Edits to a nanobody against a Parabacteroides winged helix-turn-helix protein

The target was a winged helix-turn-helix domain-containing protein from unclassified Parabacteroides.

Target sequence, possibly a single domain: MLTHEIGSNAGDVYTLLSQKGRLSIRKIGELTYKQESVIFLSLGWLLRENKIKITEQNGELVSEISYTTSDMYY

Starting nanobody sequence: QVQLVESGGGLAKPGGSLRLSCVATGTFFIPLIMGWYRQAPGKDRELVAEIDIPGITNYADSVKGRFTISRDDAKNAVYLQMSDLKSEDTAVYYCNINALVKVGTEFEVYDYWGQGTRVTVSS

Predicted structure:
Amino acid sequence: MLTHEIGSNAGDVYTLLSQKGRLSIRKIGELTYKQESVIFLSLGWLLRENKIKITEQNGELVSEISYTTSDMYY
Amino acid sequence: QVQLVESGGGLAKPGGSLRLSCVATGTFFIPLIMGWYRQAPGKDRELVAEIDIPGITNYADSVKGRFTISRDDAKNAVYLQMSDLKSEDTAVYYCNINALVKVGTEFEVYDYWGQGTRVTVSS
């Protein structure tokens, strides 16, 4: 259960971030209808894969796609 | 920084019960997956049970039906209720927490391990 469901939910969150840019946890929940716990697990998965970064803004956690120097070359 | 404090190990007879506890403390962290591993003398460390933040559990085949994992997110704690203990359950039990942790201005995911609590099951 953990691996399969985490991967699918993480993919949904990643796709949303690629489409919308930087989003707070609350906004991800509003747009995906996922529970906050599922969102946190998904973000943890994406962080471990080095696909996103998470920062704190105004007391909220915000997530965005993380680009490397190689990603900046077209 | 996250620190883990384990308790509840000790000596039990076959068929007996023990409850292990692990409490995580630190600043700016969110436990994502919490679990228990064990290592018997001369063996590799193996997963016993884990529970993710939504509450989904995974158990080693050898403990299914006998052990129950739970978490209390208000206390940042994970518990292992061990019942119908057998001699093969003798091991050092380690708490493991995979957590989202603030490092500077960003968050990262790290694994943290307790120092272990000894469980001995003997007649």
């Amino acid at each position: 259960m953990l691996t399969h469901e985490i991967g699918s939910n993480a993919g949904d969150v990643y796709t949303l971030l690629s489409q919308k840019g930087r989003l707070s946890i609350r906004k991800i929940g509003e747009l995906t209808y996922k529970q906050e716990s599922v969102i946190f697990l998904s973000l943890g998965w994406l962080l471990r894969e080095n696909k996103i970064k998470i920062t704190e803004q105004n007391g909220e956690l915000v997530s965005e796609i993380s680009y490397t120097t190689s990603d900046m070359y077209y | 920084q996250v620190q883990l404090v384990e308790s509840g190990g000790g000596l039990a007879k076959p068929g007996g019960s023990l409850r292990l506890s692990c409490v995580a403390t630190g600043t700016f962290f969110i436990p994502l997956i919490m679990g228990w591993y064990r290592q018997a003398p001369g063996k590799d460390r193996e997963l016993v049970a884990e529970i993710d933040i939504p509450g989904i559990t995974n158990y080693a085949d050898s403990v299914k039906g006998r052990f129950t994992i739970s978490r209390d997110d208000a206390k940042n704690a994970v518990y292992l209720q061990m019942s119908d203990l057998k001699s093969e359950d003798t091991a050092v039990y380690y708490c493991n927490i995979n957590a989202l942790v603030k490092v500077g201005t960003e968050f990262e995911v790290y694994d943290y391990w307790g120092q272990g609590t000894r469980v001995t099951v003997s007649s």

All structures and binding effects described here were computed, and none was measured.

The first design, L100K/E106N, replaced a binder leucine resting on target F40 and a glutamate lying against target K53. Its predicted affinity was far below that of the starting nanobody, which remained the running best. No reliable complex emerged. A charged lysine plausibly suited the aromatic F40 poorly, although E106N may have contributed.

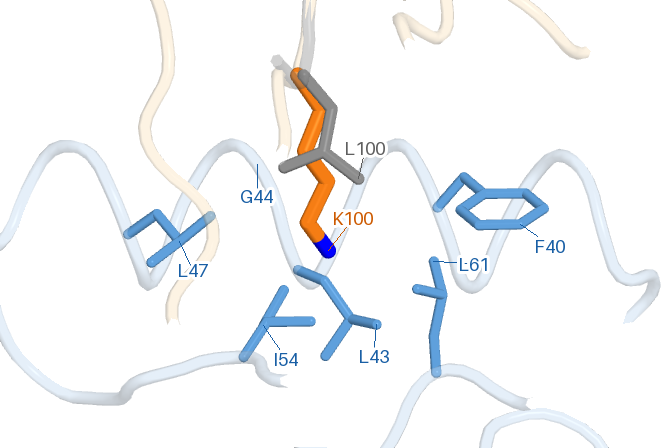
L100K overlaid on the earlier pose near target F40, L47 and L61, with the old side chain gray, the new one orange and target residues blue. Only one of the repeated predictions is pictured each time, with dashes for its possible hydrogen bonds; the text goes by what most predictions agree on, which may be fewer bonds.

L32Y/I53T/P54A changed binder L32, which touched target F40, and binder I53 and P54, which both met target S37 and L41. Predicted binding fell sharply, and the binder could not be placed with confidence. A bulkier tyrosine or reduced nonpolar cover for target L41 could have been responsible.

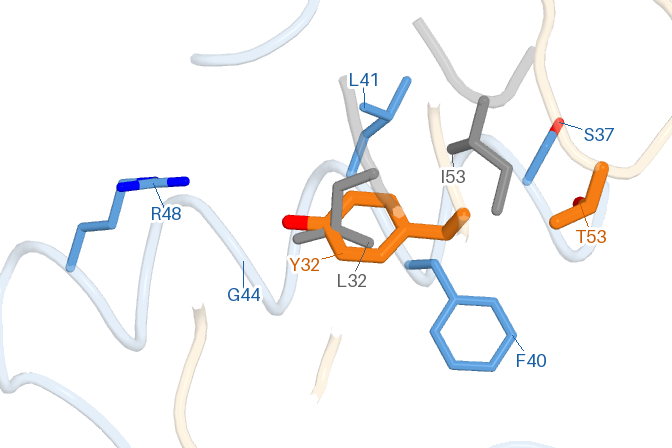
L32Y and I53T near target S37, F40 and L41.

I30V/D52S/L100N altered binder I30 and L100, both against target F40, and D52, against target L2 and L41. With these edits, the binder was predicted to fall far short of the running best. Its position was uncertain, perhaps because smaller or more polar side chains left F40 poorly covered.

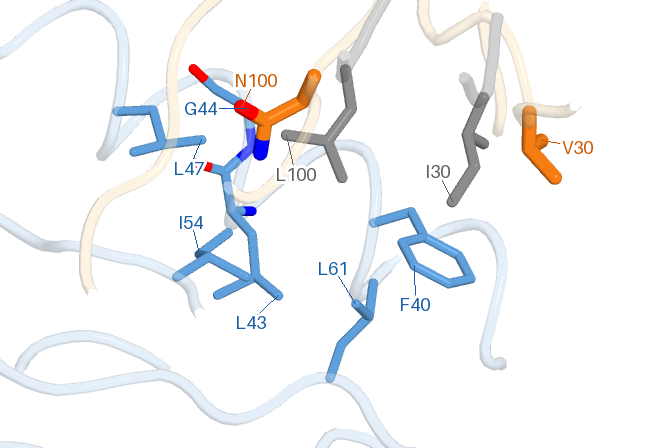
L100N and I30V overlaid on the earlier pose near target F40, L43 and L61.

L32R/P54V replaced the binder leucine on target F40 and the proline on target S37, V38 and L41. Modelled affinity was much lower than the running best's, with no dependable pose. Arginine may have been costly on a nonpolar surface, but its effect was not isolated.

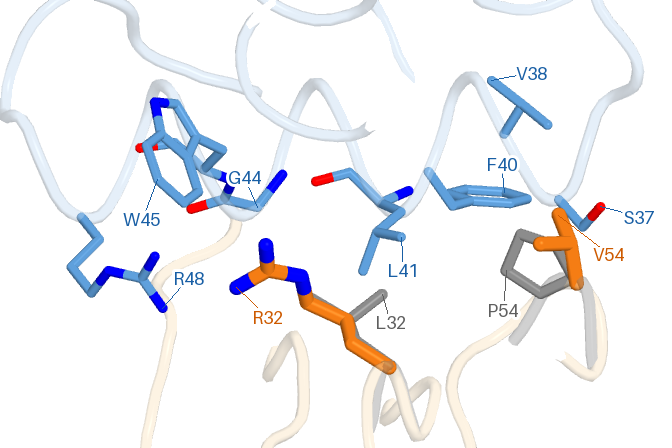
P54V and L32R near target S37, V38, F40 and L41.

In L32M/E50R/I56V, the original binder residues touched target F40 (L32), L2 (E50), and M1 and L2 (I56). Computed binding dropped steeply, and no trustworthy contacts could be assigned. The flexible methionine, the charge reversal and the shorter valine were all possible causes.

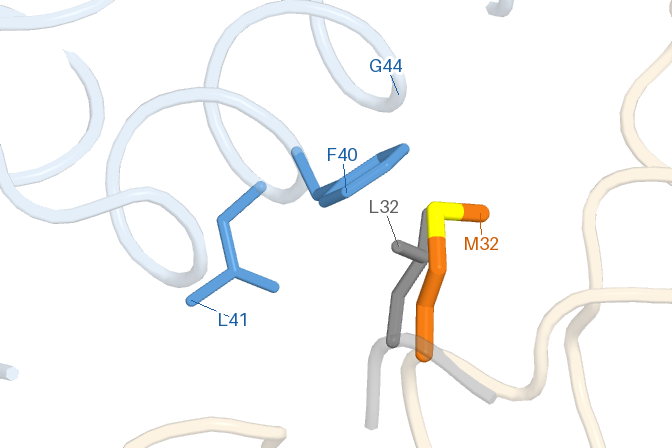
L32M beside target F40, L41 and G44.

L32I alone exchanged the binder leucine on target F40 for its isomer. With it in place, the binder was predicted to underperform the running best by a wide margin and had no well-defined pose. Isoleucine is similarly hydrophobic but branches nearer the backbone, suggesting that this site depended on side-chain shape.

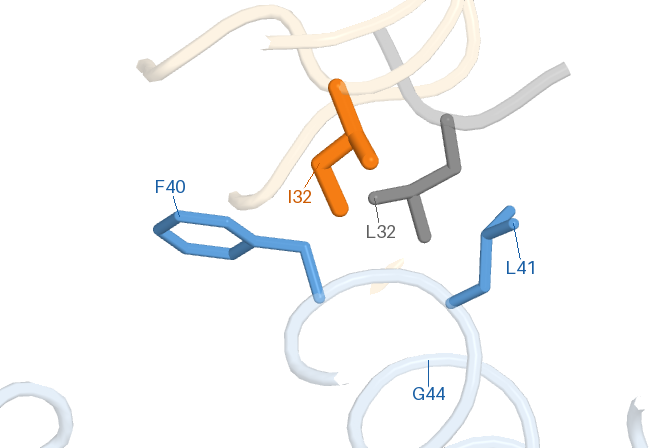
L32I beside target F40, L41 and G44.

I30L made the opposite exchange at binder I30, also on target F40. Predicted affinity was higher, and this design became the running best. Binder L30 kept the contact, and neighboring F29 now reached target F40 and L61, while binder P54 lost target V38 and binder E106 eased off target K53. Leucine may have let the CDR1 loop settle more closely around F40.

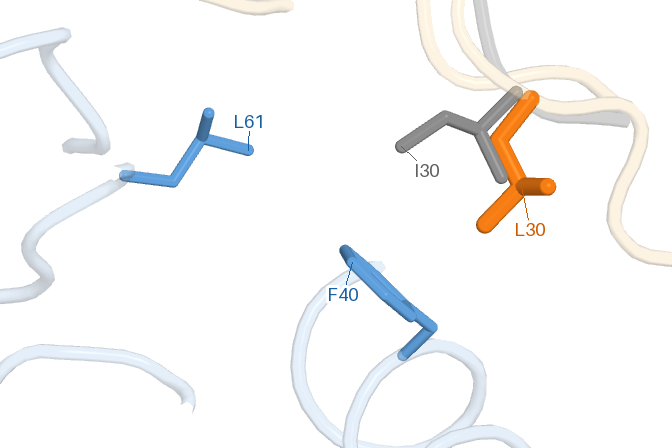
I30L beside target F40 and L61.

L30F/N58H changed that new leucine on target F40 and binder N58, which lay against target L2. Predicted binding went down. Binder F30 still met F40, but H58 made no lasting contact, F29 lost target F40 and L61, and binder F107 lost target T55. The larger ring may have displaced F29, though either edit could have mattered.

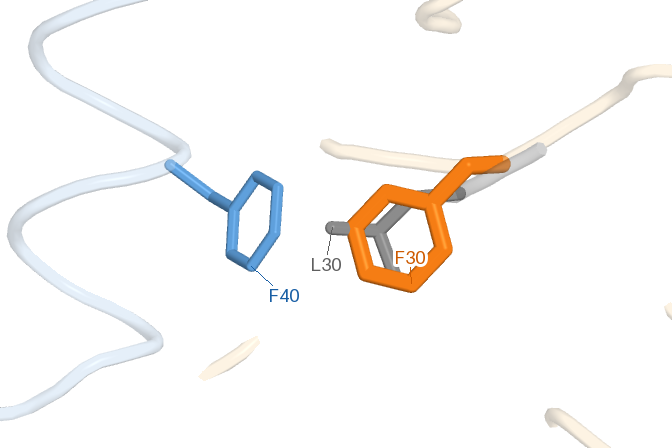
L30F beside target F40.

L32V/N58I altered the binder's contacts with target F40 and L2, respectively. With both in place, the binder was predicted to trail the running best badly, and its placement was unresolved. Valine branches early like isoleucine and may have fitted poorly for the same reason, although N58I was not tested alone.

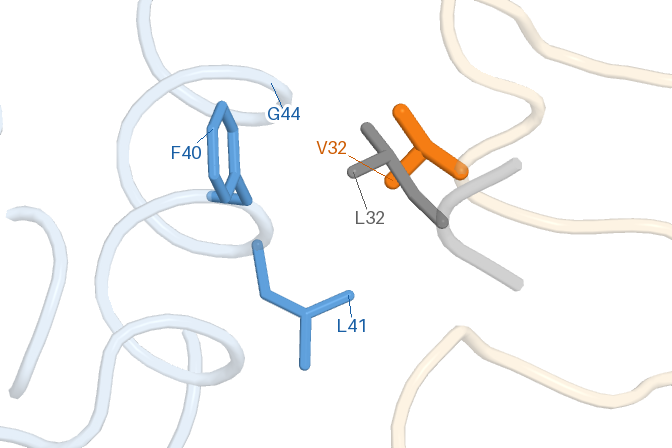
L32V beside target F40, L41 and G44.

N98E replaced a binder asparagine hydrogen-bonded to target R48. Computed affinity was about the same as the running best's, and the edit was not kept. The glutamate lay against R48 and formed a salt bridge, whose benefit may have been offset by the cost of stripping water from the charges.

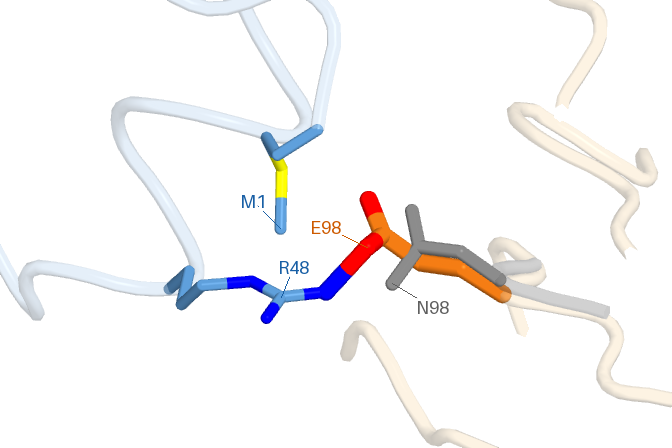
N98E near target M1 and R48.

L32F/V109L enlarged binder L32, on target F40, and binder V109, on target G44 and L47. Predicted binding fell steeply, leaving no credible pose. Crowding was a plausible cause, since a helix can be approached closely at a glycine, leaving little room for added bulk.

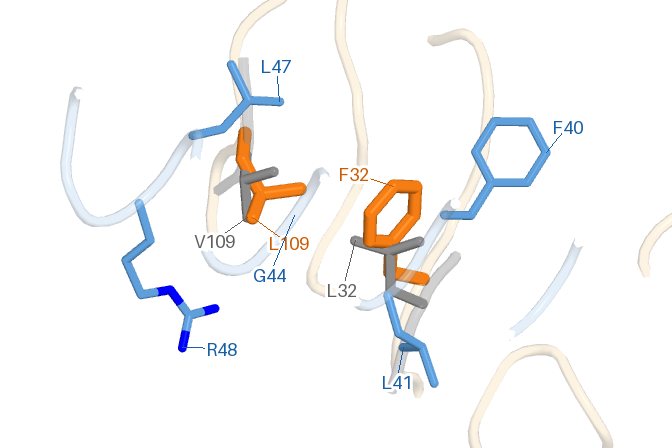
L32F and V109L near target F40, G44 and L47.

P54A/K102R changed the binder proline on target S37 and L41 and the lysine salt-bridged to target E56. With this pair, the binder was predicted to outbind the running best, and both edits were carried forward. Binder A54 only grazed S37, R102 kept the bridge, and F29 lost target F40. The contacts did not explain the gain, which might have reflected a freer backbone or arginine's broader hydrogen bonding.

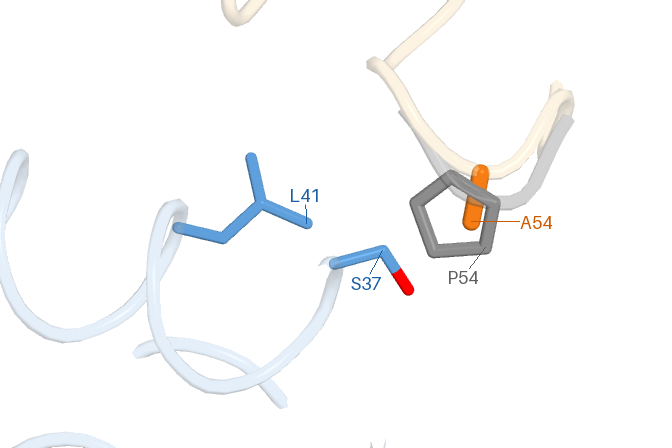
P54A beside target S37 and L41.

F107R replaced a binder phenylalanine that shared a backbone hydrogen bond with target I54 and rested on target I54, T55 and L61. Modelled affinity was far below the running best's, with no reliable complex. Arginine has the same backbone groups, so the loss probably came from exchanging a ring for a charge on this largely nonpolar strand surface.

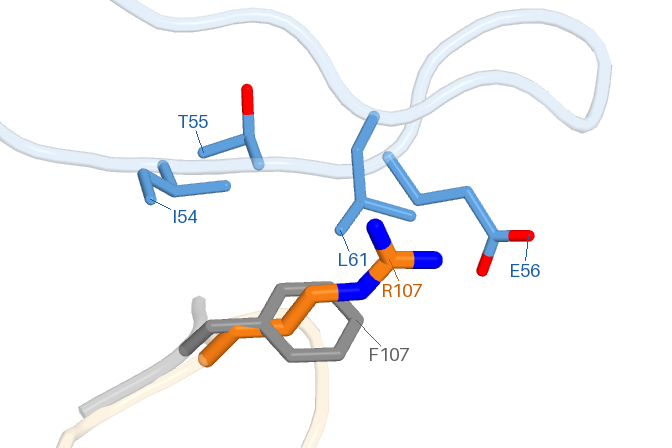
F107R overlaid on the earlier pose near target I54, T55, E56 and L61.

F29L/N98G altered binder F29, on target L61, and binder N98, hydrogen-bonded to target R48. Computed binding declined. Binder L29 had no stable contact and G98 only brushed R48, although binder E106 regained target K53. Either shortened side chain could have accounted for the decline.

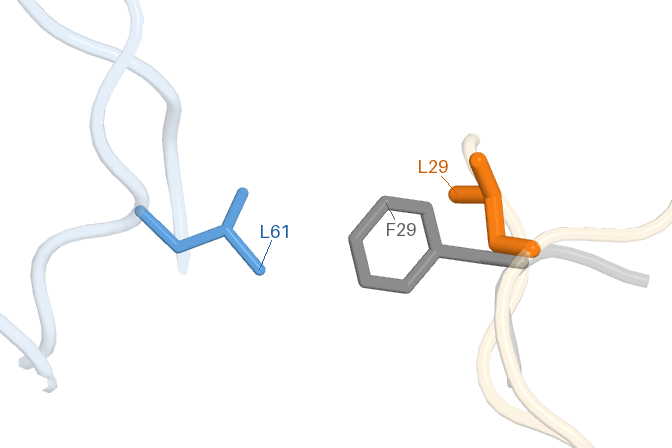
F29L near target L61.

L32I was then applied to the current running best, where binder L32 still touched target F40. With it, the binder was again predicted to do far worse. Binder I32 only skimmed target F40 and L41, and binder L100 lost F40, while E106 gained target K53. Moving one branch apparently disturbed neighboring packing too.

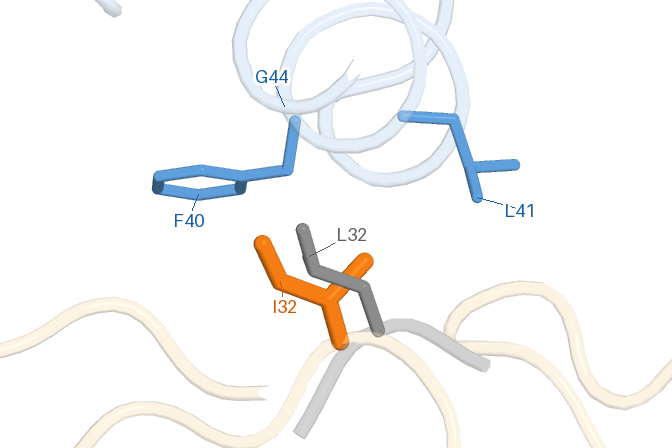
L32I near target F40, L41 and G44.

L32F/A54I/F107L changed binder L32, on target F40; A54, lightly touching target S37; and F107, on target I54, T55 and L61. Predicted affinity was much lower than the running best's, and the pose was indeterminate. Reshaping both hydrophobic patches at once may have been the cause.

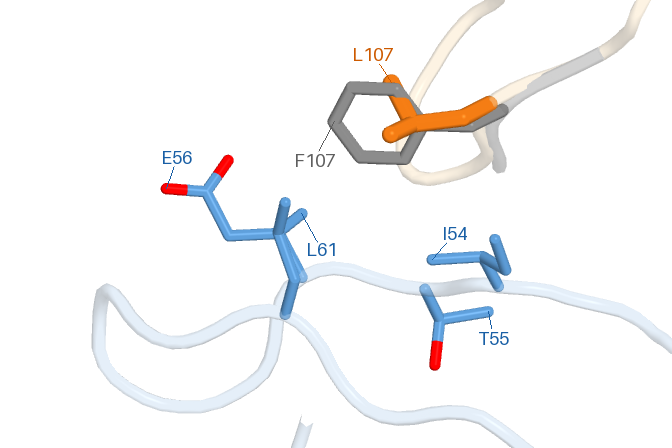
F107L near target I54, T55, E56 and L61.

L30S/A54I/E106I replaced binder L30, on target F40, and two marginal contacts: binder A54 with target S37, and binder E106 with target K53, I54 and T55. Predicted binding dropped sharply. Binder S30 held no steady contact, both new isoleucines stayed peripheral, and binder I33 lost target L41, although F29 regained target F40. Losing leucine's nonpolar surface was a likely contributor, but was not isolated.

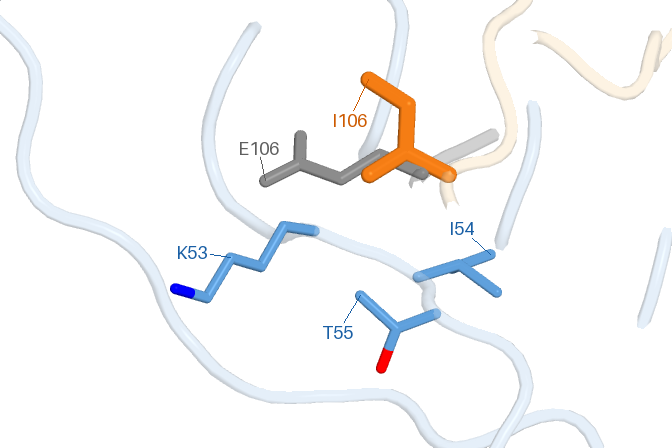
E106I near target K53, I54 and T55.

D52N neutralized the binder aspartate lying on target L41. With this edit, the binder was predicted to roughly match the running best, which was retained. Asparagine kept the contact, suggesting that the charge mattered little there.

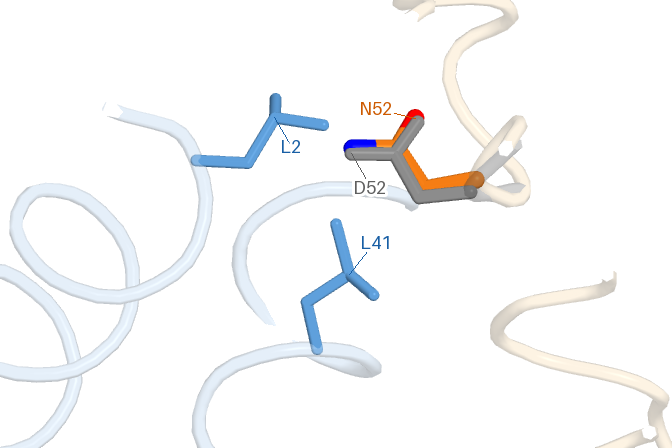
D52N near target L2 and L41.

M34R/D52N/I56G combined that edit beside target L41 with changes to binder M34, which had no consistent target contact, and binder I56, on target L2. Predicted affinity was higher, making this the running best. Binder N52 kept L41 and hydrogen-bonded to the backbone of target M1, which binder G56 only brushed, while R34 remained without steady contact. Binder E50 gained a hydrogen bond to target T3, and binder I33 lost target L41. Since D52N alone had been neutral, removing the isoleucine may have made room for these bonds, though an indirect effect of M34R could not be excluded.

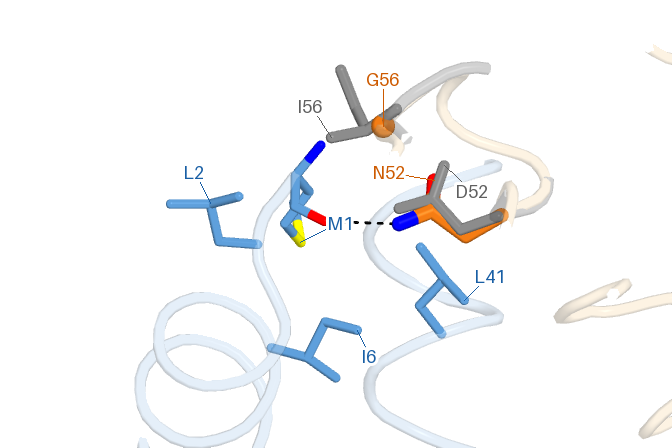
D52N and I56G near target M1, L2, I6 and L41.

This last design, I30L/M34R/D52N/P54A/I56G/K102R relative to the start, was the best overall. It had a confidently modelled interface and was predicted to bind far better than the starting nanobody.

Final sequence: QVQLVESGGGLAKPGGSLRLSCVATGTFFLPLIRGWYRQAPGKDRELVAEINIAGGTNYADSVKGRFTISRDDAKNAVYLQMSDLKSEDTAVYYCNINALVRVGTEFEVYDYWGQGTRVTVSS

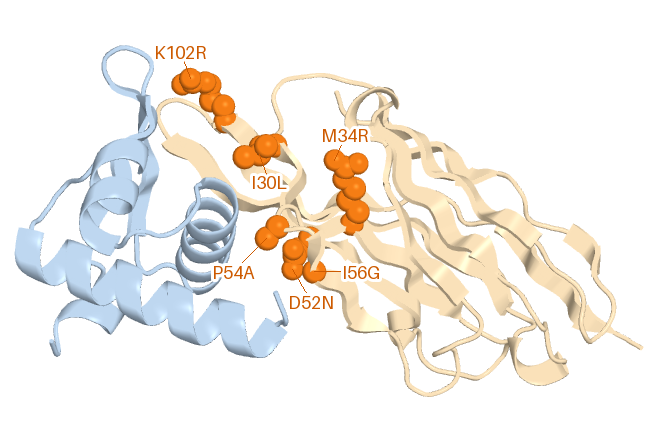
The final complex, with the target pale blue, the binder pale orange and side chains that differ from the start as orange spheres.

Overall, the predictions favored closely fitted hydrophobic side chains along the target's helix: binder leucines 30, 32 and 100 around target F40, binder I53 on target S37 and L41, and binder V109 against target G44, L47 and R48. On the target's strands, they favored phenylalanine at binder 107, paired by its backbone with target I54, and a positive side chain at binder 102 facing target E56. Polar binder residues E50 and N52, accompanied by glycine at 56, engaged the start of the target chain.

The predictions argued most directly against isoleucine at binder 32 and arginine at 107, and every design that replaced L32 fared far worse. Polar residues at binder 30 or 100 and extra bulk at 30 or 109 were also disfavored, though only seen alongside other edits. An added salt bridge to target R48 brought no clear predicted gain.